# Fitting a nanobody to a DUF493 protein

The site on this bacterial DUF493 domain-containing protein poses a mixed chemical problem. Its strands and loops interleave hydrophobic side chains with glutamates and exposed backbone, so a binder must cover greasy patches without leaving buried polar groups unpaired.

Target: MEETENKLHLEYPCAWIYKIIGTDEDEMRMAIDEIIQDRNCLVTFSRSSRNNSYRCLNVEVIVESESHRQTLYELLKAHRAIKIIL

Starting nanobody: QVQLQESGGGLVQPGGSLRLSCAASGDISNIASWGWYRQSPGKQRELVATIGVLGLILHVYSVKGRFTISRENAKNAWYLQMNSLKPEDTGVYYCHAQFEGGSSSWGQGTQVTVSS

This is the structural model for those sequences.
């Protein structure tokens, strides 16, 4: 059985991007600082939703392992300033 | 399909320099990061340096200050400038492209040998 094309494997450490959506960019940036703690990362504004109700930020960060990547995902997902993580 | 081709490896004396190049062909859309890895005999393959799509750069501690990763978007290429080479830098160097979906592509590897 050949399933290798559907298996995804990341080589760690690597640069990874989380795309987060919230309603207050300043609070979202504070959440990123709190969770990432000025570790090796970059944050850029991506876009606003229609009617400027939401902000989308791209957070590029070096992830050290699958566990680290998943932990950051879960911390971002759970933070009150972050409504959606893509 | 993306195909990666390394060049620039070889034999060099301690203290010398080499510049590795990786050229990508095929569908290069959706690459999230570009990197260089190496594998020494009897050891697992390890990261040397990586650069992300937003420009975030990491060099591992053992090469920091001596090696520099860079990227040329217009040529679909990235590079590893290796200065002040040491015998422990000997190994096979692979270029690597990480895609957003979690798949990746590897070059075939180029030998770097640092020996008197």
């Amino acid at each position: 059985m050949e399933e290798t094309e559907n298996k995804l494997h990341l080589e760690y450490p690597c640069a990874w991007i989380y795309k987060i959506i919230g309603t207050d960019e300043d609070e979202m940036r504070m959440a990123i600082d709190e969770i990432i703690q000025d570790r090796n990362c970059l944050v850029t504004f991506s876009r606003s939703s229609r009617n400027n109700s939401y902000r989308c930020l791209n957070v590029e960060v070096i992830v050290e392992s699958e566990s680290h990547r998943q932990t950051l995902y879960e911390l971002l997902k759970a933070h009150r300033a972050i409504k959606i993580i893509l | 399909q993306v195909q990666l081709q390394e060049s620039g490896g070889g034999l060099v004396q301690p203290g010398g320099s080499l510049r590795l190049s990786c050229a990508a062909s095929g569908d290069i859309s959706n690459i999230a990061s570009w990197g260089w890895y190496r594998q020494s005999p009897g050891k697992q393959r390890e990261l040397v340096a990586t650069i992300g799509v937003l420009g975030l750069i990491l060099h591992v501690y053992s090469v920091k200050g001596r090696f520099t990763i860079s990227r040329e978007n217009a040529k679909n290429a990235w590079y590893l400038q290796m200065n002040s080479l040491k015998p422990e830098d000997t190994g096979v160097y692979y270029c690597h492209a990480q895609f957003e979906g979690g798949s990746s592509s590897w070059g075939q590897g180029t030998q770097v040998t640092v020996s008197s």

All structures and binding outcomes here are computed predictions, not measurements. Numbering runs sequentially along each chain. Every replacement is made in the template, the best nanobody so far, and residues belong to the nanobody unless assigned to the target.

## Valine 53 to arginine, leucine 56 to asparagine, glutamine 98 to arginine

In CDR2, Val53 touches target Ile17, while Leu56 lies against target Asn40, Cys41, Leu42, Glu60, Val61 and Ile62. Gln98 in CDR3 meets target Leu10. The mutant is predicted to destabilize the complex. No reliable pose emerges; losing leucine's broad contact is one possible cause.

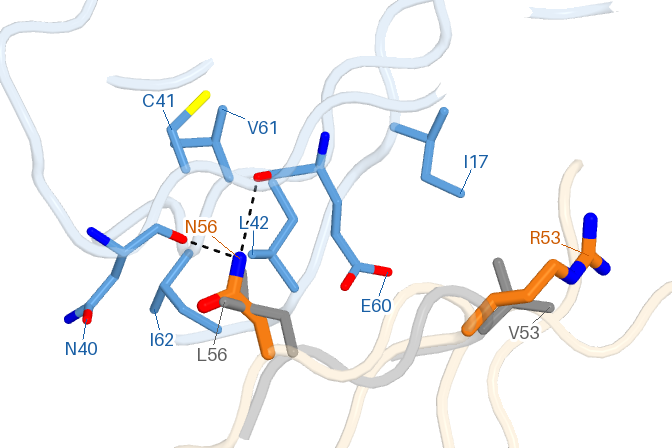
Leucine 56 to asparagine and valine 53 to arginine, with old side chains gray, new ones orange, and target residues including Ile17 and Leu42 blue. Only one of the repeated predictions is pictured each time, with dashes for its possible hydrogen bonds; the description keeps to bonds found in a majority of the models.

## Glycine 52 to tyrosine, glutamine 98 to glutamate, phenylalanine 99 to leucine

Gly52 in CDR2 grazes target Ala15 and Glu60, Gln98 contacts target Leu10, and Phe99 in CDR3 brushes target Trp16. Strong destabilization is predicted. The pose is uncertain, but tyrosine may crowd the strands, or glutamate may repel target Glu11.

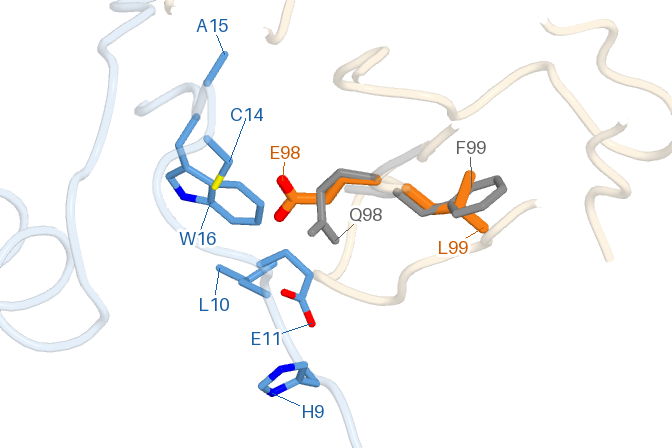
Glutamine 98 to glutamate and phenylalanine 99 to leucine, overlaid on the template's pose near target Leu10 and Trp16.

## Valine 53 to alanine, glutamine 98 to asparagine

Val53 rests on target Ile17, and Gln98 on target Leu10. This pair is predicted to stabilize the complex and becomes the template.

Ala53 gives up target Ile17 but keeps its backbone hydrogen bond to target Glu60. Asn98 retains target Leu10 and adds a hydrogen bond to the backbone of target Glu11. Elsewhere, Ala32 gains target Trp16 and Leu58 loses target Pro13. The shorter amide may be better placed for bonding, though neither replacement is tested alone.

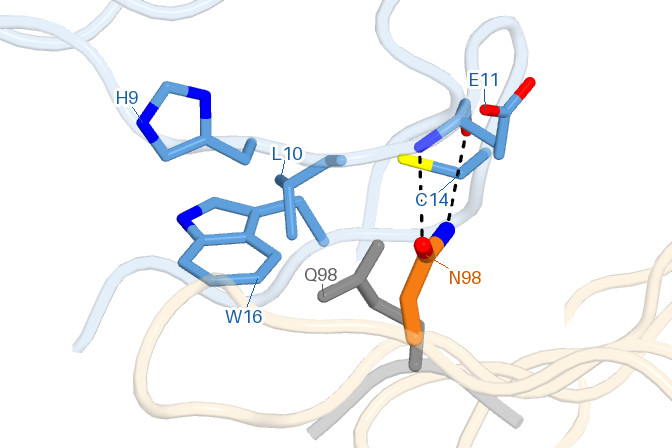
Glutamine 98 to asparagine beside target Leu10 and Glu11.

## Serine 33 to glutamate, leucine 56 to phenylalanine

Ser33 in CDR1 sits against target Ala15, and Leu56 covers the patch around target Leu42. The mutant is predicted to destabilize the complex greatly. It has no dependable pose; either larger side chain might overfill its space.

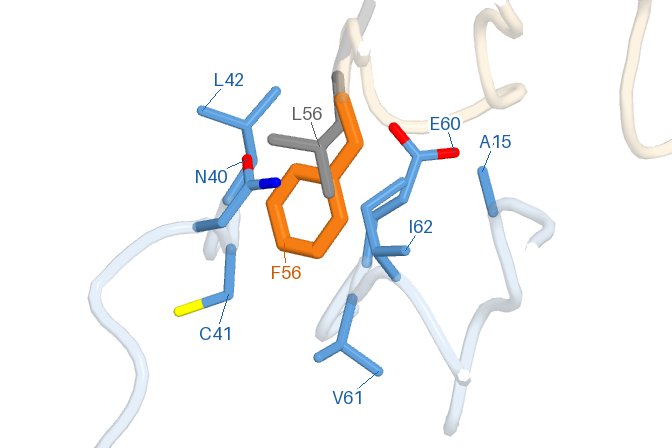
Leucine 56 to phenylalanine, overlaid on the template's pose near target Leu42 and Ile62.

## Glycine 55 to aspartate, asparagine 98 to serine

The backbone of Gly55 in CDR2 bonds to target Glu60, and Asn98 bonds to target Glu11's backbone. The prediction is severe destabilization, with the pose unresolved. Aspartate could repel target Glu60, and serine may be too short to preserve asparagine's bond.

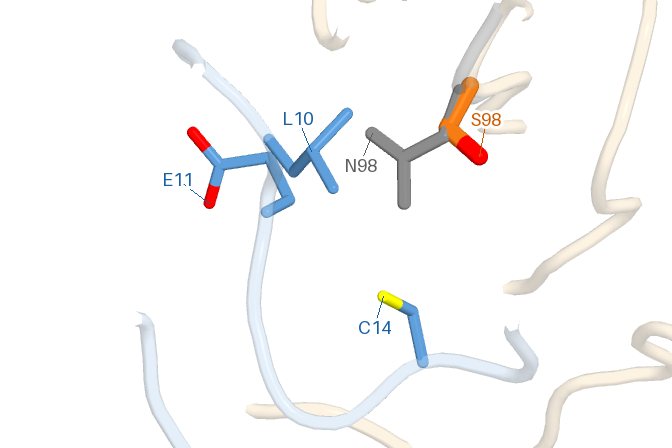
Asparagine 98 to serine, overlaid on the template's pose near target Leu10 and Glu11.

## Histidine 96 to asparagine

His96 in CDR3 leans on target Glu11. Predicted stability is essentially unchanged, so histidine stays. Asn96 only skims that glutamate, while Thr50 gains contact with target Cys14, perhaps compensating.

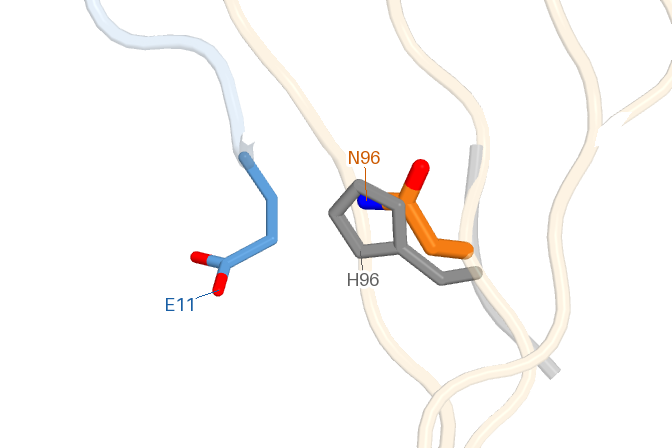
Histidine 96 to asparagine beside target Glu11.

## Serine 33 to tyrosine, phenylalanine 99 to leucine

Ser33 contacts target Ala15, and Phe99 lightly touches target Leu10 and Trp16. Together the replacements are predicted to destabilize the complex sharply. Without a trustworthy pose, crowding by tyrosine is only a hypothesis.

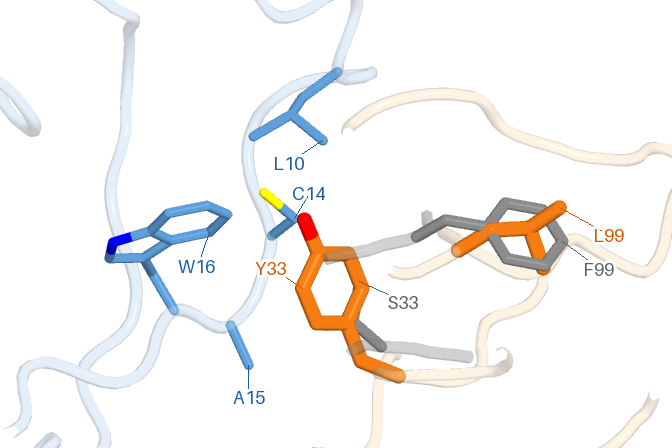
Serine 33 to tyrosine and phenylalanine 99 to leucine near target Ala15 and Trp16.

## Threonine 50 to isoleucine

Thr50 in CDR2 grazes target Cys14, Ala15 and Ile62. Isoleucine is predicted to destabilize the complex. It settles against target Cys14, but Ala32 and Ser33 lose their packing and Asn98 loses its hydrogen bond. The extra bulk may shift the nanobody, gaining a local contact at its neighbors' expense.

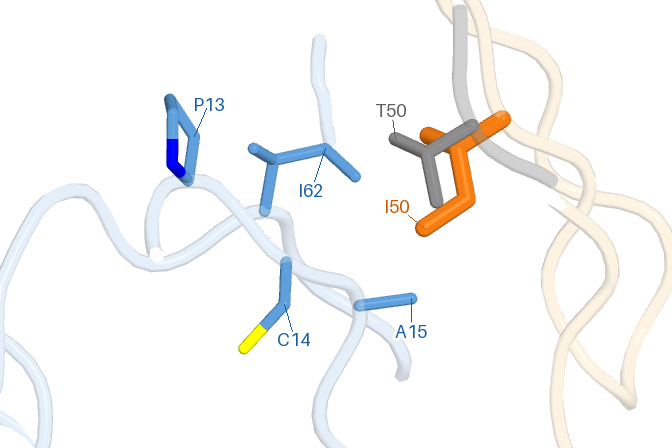
Threonine 50 to isoleucine near target Cys14, Ala15 and Ile62.

## Serine 103 to proline

Ser103 in CDR3 makes glancing contact with target His9 and Leu10. Proline is predicted to stabilize the complex and joins Ala53 and Asn98 in the template. It merely brushes target Lys7 and His9, so contacts do not explain the gain. Its ring may restrict the loop to a useful shape.

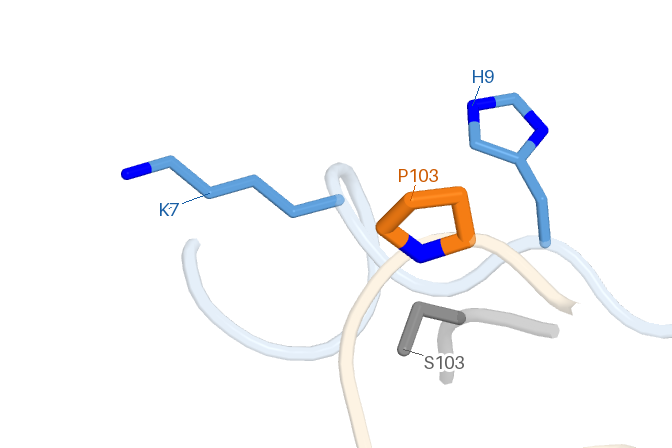
Serine 103 to proline near target Lys7 and His9.

## Leucine 56 to isoleucine

Leu56 spans the target strands carrying Leu42 and Ile62. The swap leaves predicted stability about level and is not kept. Ile56 preserves leucine's contacts and adds target Ala15, while the Ile57 backbone bonds to target Asn40. This patch appears to accept either aliphatic shape.

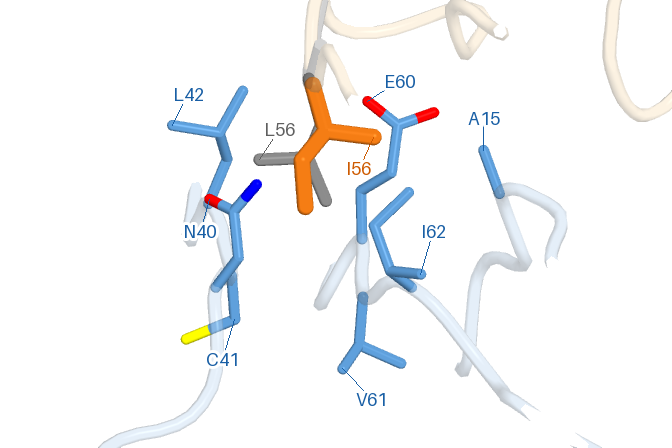
Leucine 56 to isoleucine among target Ala15, Leu42 and Ile62.

## Leucine 58 to serine, glycine 102 to leucine

Leu58 in CDR2 touches target Ile62, and Gly102 in CDR3 shares a backbone hydrogen bond with target His9. Destabilization is predicted. Ser58 still reaches target Ile62 and Thr50 gains target Cys14, but Leu102 has no lasting contact. The lost bond or serine's smaller nonpolar surface could be responsible.

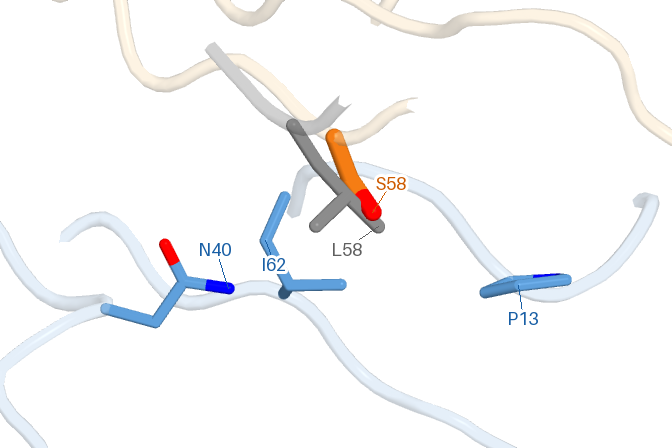
Leucine 58 to serine near target Pro13 and Ile62.

## Leucine 58 to valine, phenylalanine 99 to arginine

Leu58 meets target Ile62, while Phe99 skims target Leu8, Leu10 and Trp16. These replacements are predicted to destabilize the complex. Both keep those contacts, and Tyr37 gains target Glu11, but Gly102 loses its bond to target His9, suggesting that CDR3 shifts.

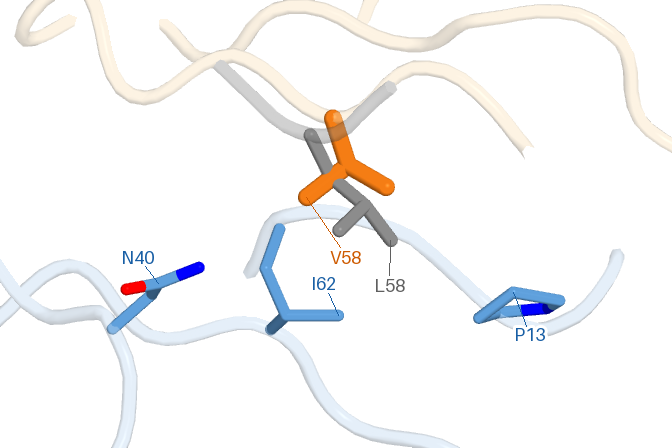
Leucine 58 to valine near target Pro13 and Ile62.

## Histidine 96 to arginine, glutamate 100 to alanine

In CDR3, His96 rests on target Glu11, and Glu100 grazes target Leu8 and Trp16. The predicted effect is destabilizing. Arg96 bonds to target His9's backbone, Ala100 meets target Trp16, and Ser33 and Tyr37 also gain contacts. Gly102 loses its backbone bond, which, with the cost of fitting arginine, may outweigh these additions.

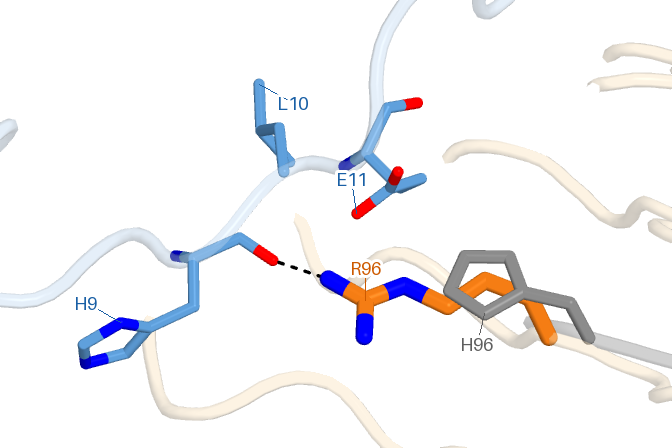
Histidine 96 to arginine beside target His9 and Glu11.

## Leucine 54 to threonine, glutamate 100 to aspartate

Leu54 in CDR2 covers target Ile17, Asn58 and Glu60; Glu100 brushes target Leu8 and Trp16. This mutant is predicted to destabilize the complex. Asp100 keeps the same light contacts, while Thr54 trades its packing for an added hydrogen bond to target Glu60. That bond probably does not repay the lost hydrophobic cover.

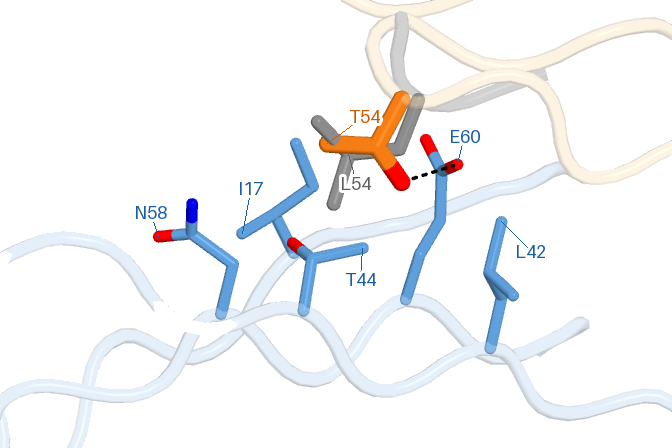
Leucine 54 to threonine near target Ile17, Asn58 and Glu60.

## Serine 33 to leucine, leucine 58 to arginine

Ser33 adjoins target Ala15, and Leu58 adjoins target Ile62. A large destabilization is predicted, and the nanobody cannot be placed reliably. Leucine may fit poorly against the strand, or arginine's charge may not suit its hydrophobic neighbor.

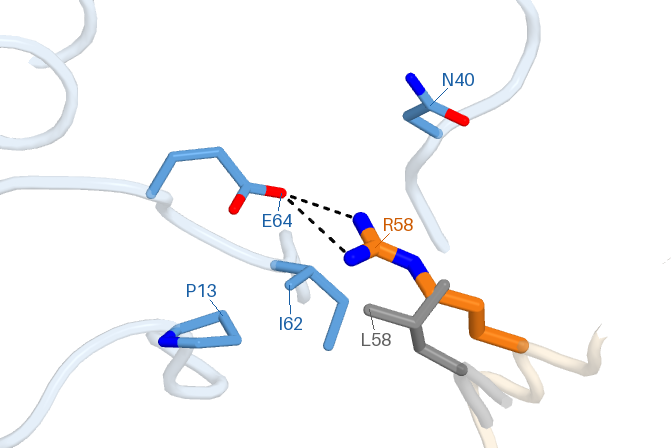
Leucine 58 to arginine near target Ile62 and Glu64.

## Glycine 52 to phenylalanine, leucine 54 to asparagine, glycine 102 to glutamine

Gly52 skims target Ala15 and Glu60, Leu54 covers target Ile17, and Gly102 bonds to target His9. The combination is predicted to destabilize the complex heavily. No clear pose results. Both mutants with an aromatic residue at 52 fare badly, suggesting limited room, though neither isolates it.

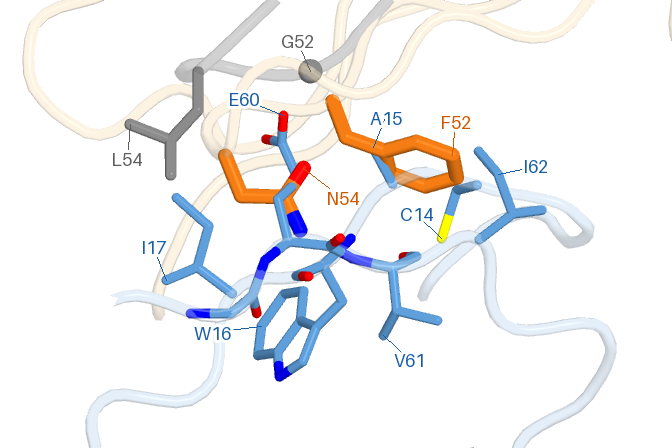
Leucine 54 to asparagine and glycine 52 to phenylalanine, overlaid on the template's pose near target Ala15, Ile17 and Glu60.

## Serine 33 to tyrosine

Ser33 lies against target Ala15. Tyrosine alone is predicted to destabilize the complex strongly, leaving no credible pose. Its ring is probably too large here, which could also account for the earlier result with Leu99.

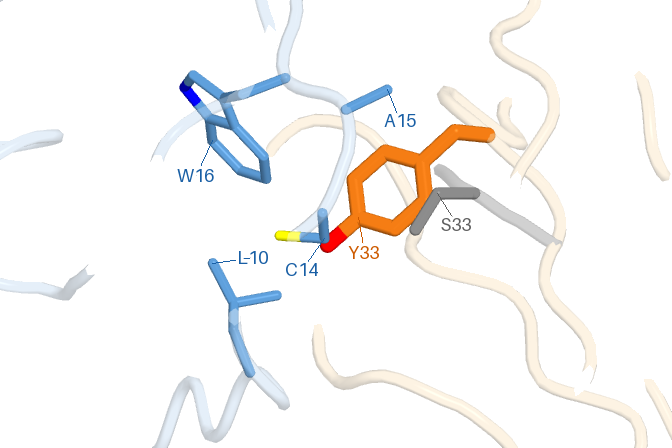
Serine 33 to tyrosine near target Cys14, Ala15 and Trp16.

## Serine 33 to asparagine, isoleucine 57 to threonine, phenylalanine 99 to leucine

Ser33 touches target Ala15, Ile57 in CDR2 has no steady partner, and Phe99 grazes target Leu8, Leu10 and Trp16. The mutant is predicted to stabilize the complex greatly and becomes the template.

Asn33 nestles against target Cys14 and Ala15 and hydrogen-bonds to the latter's backbone. Thr57 brushes target Asn40 and Ile62, and Leu99 brushes target Leu8 and Leu10. Asn98 adds packing against target Glu11, while Gly102 loses its bond to target His9. A compact amide at 33 plausibly satisfies the strand's backbone without crowding it, but the credit cannot be divided among the replacements.

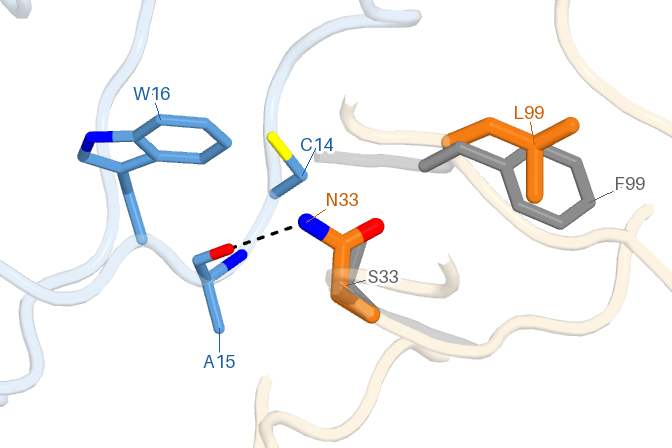
Serine 33 to asparagine and phenylalanine 99 to leucine near target Cys14, Ala15 and Trp16.

## The resulting design and the target's preferences

This last mutant is the best overall, carrying Asn33, Ala53, Thr57, Asn98, Leu99 and Pro103. Its interface is modelled with confidence, and its complex is predicted to be far more stable than the starting one.

Final nanobody: QVQLQESGGGLVQPGGSLRLSCAASGDISNIANWGWYRQSPGKQRELVATIGALGLTLHVYSVKGRFTISRENAKNAWYLQMNSLKPEDTGVYYCHANLEGGPSSWGQGTQVTVSS

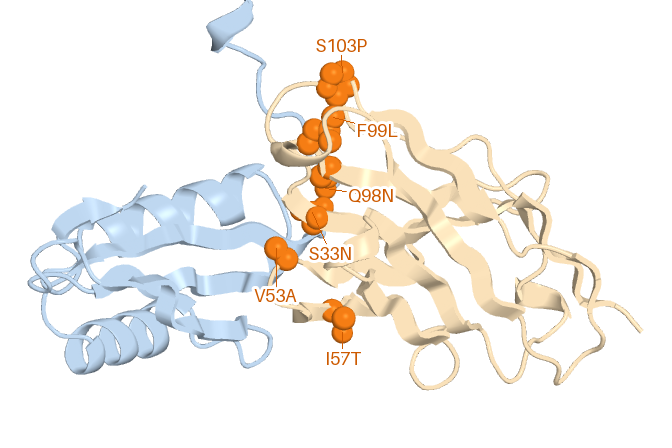
The final complex, with the target pale blue, the nanobody pale orange and the replaced side chains as orange spheres.

The predictions favor aliphatic side chains in CDR2: leucine at 54 over target Ile17, leucine or isoleucine at 56 by target Leu42, and leucine at 58 against target Pro13 and Ile62. The backbone of residues 53 to 56 bonds to target Glu60, and alanine suffices at 53.

They also favor compact amides facing the target's backbone, with Asn33 at target Ala15 and Asn98 at target Glu11, although each arrives with other replacements. Proline is preferred at 103, beside Gly102, which now bonds to target Lys7's backbone. Ala32 on target Trp16, Leu47 on target Pro13, and His96 and Trp106 on target Glu11 complete the interface.

The clearest things to avoid are tyrosine at 33 and isoleucine at 50. Combined replacements also argue, less firmly, against aromatics at 52, polar or charged residues at 54, 56 and 58, and replacing Gly55 or Gly102. Added contacts alone do not ensure a predicted gain, particularly when existing ones are displaced.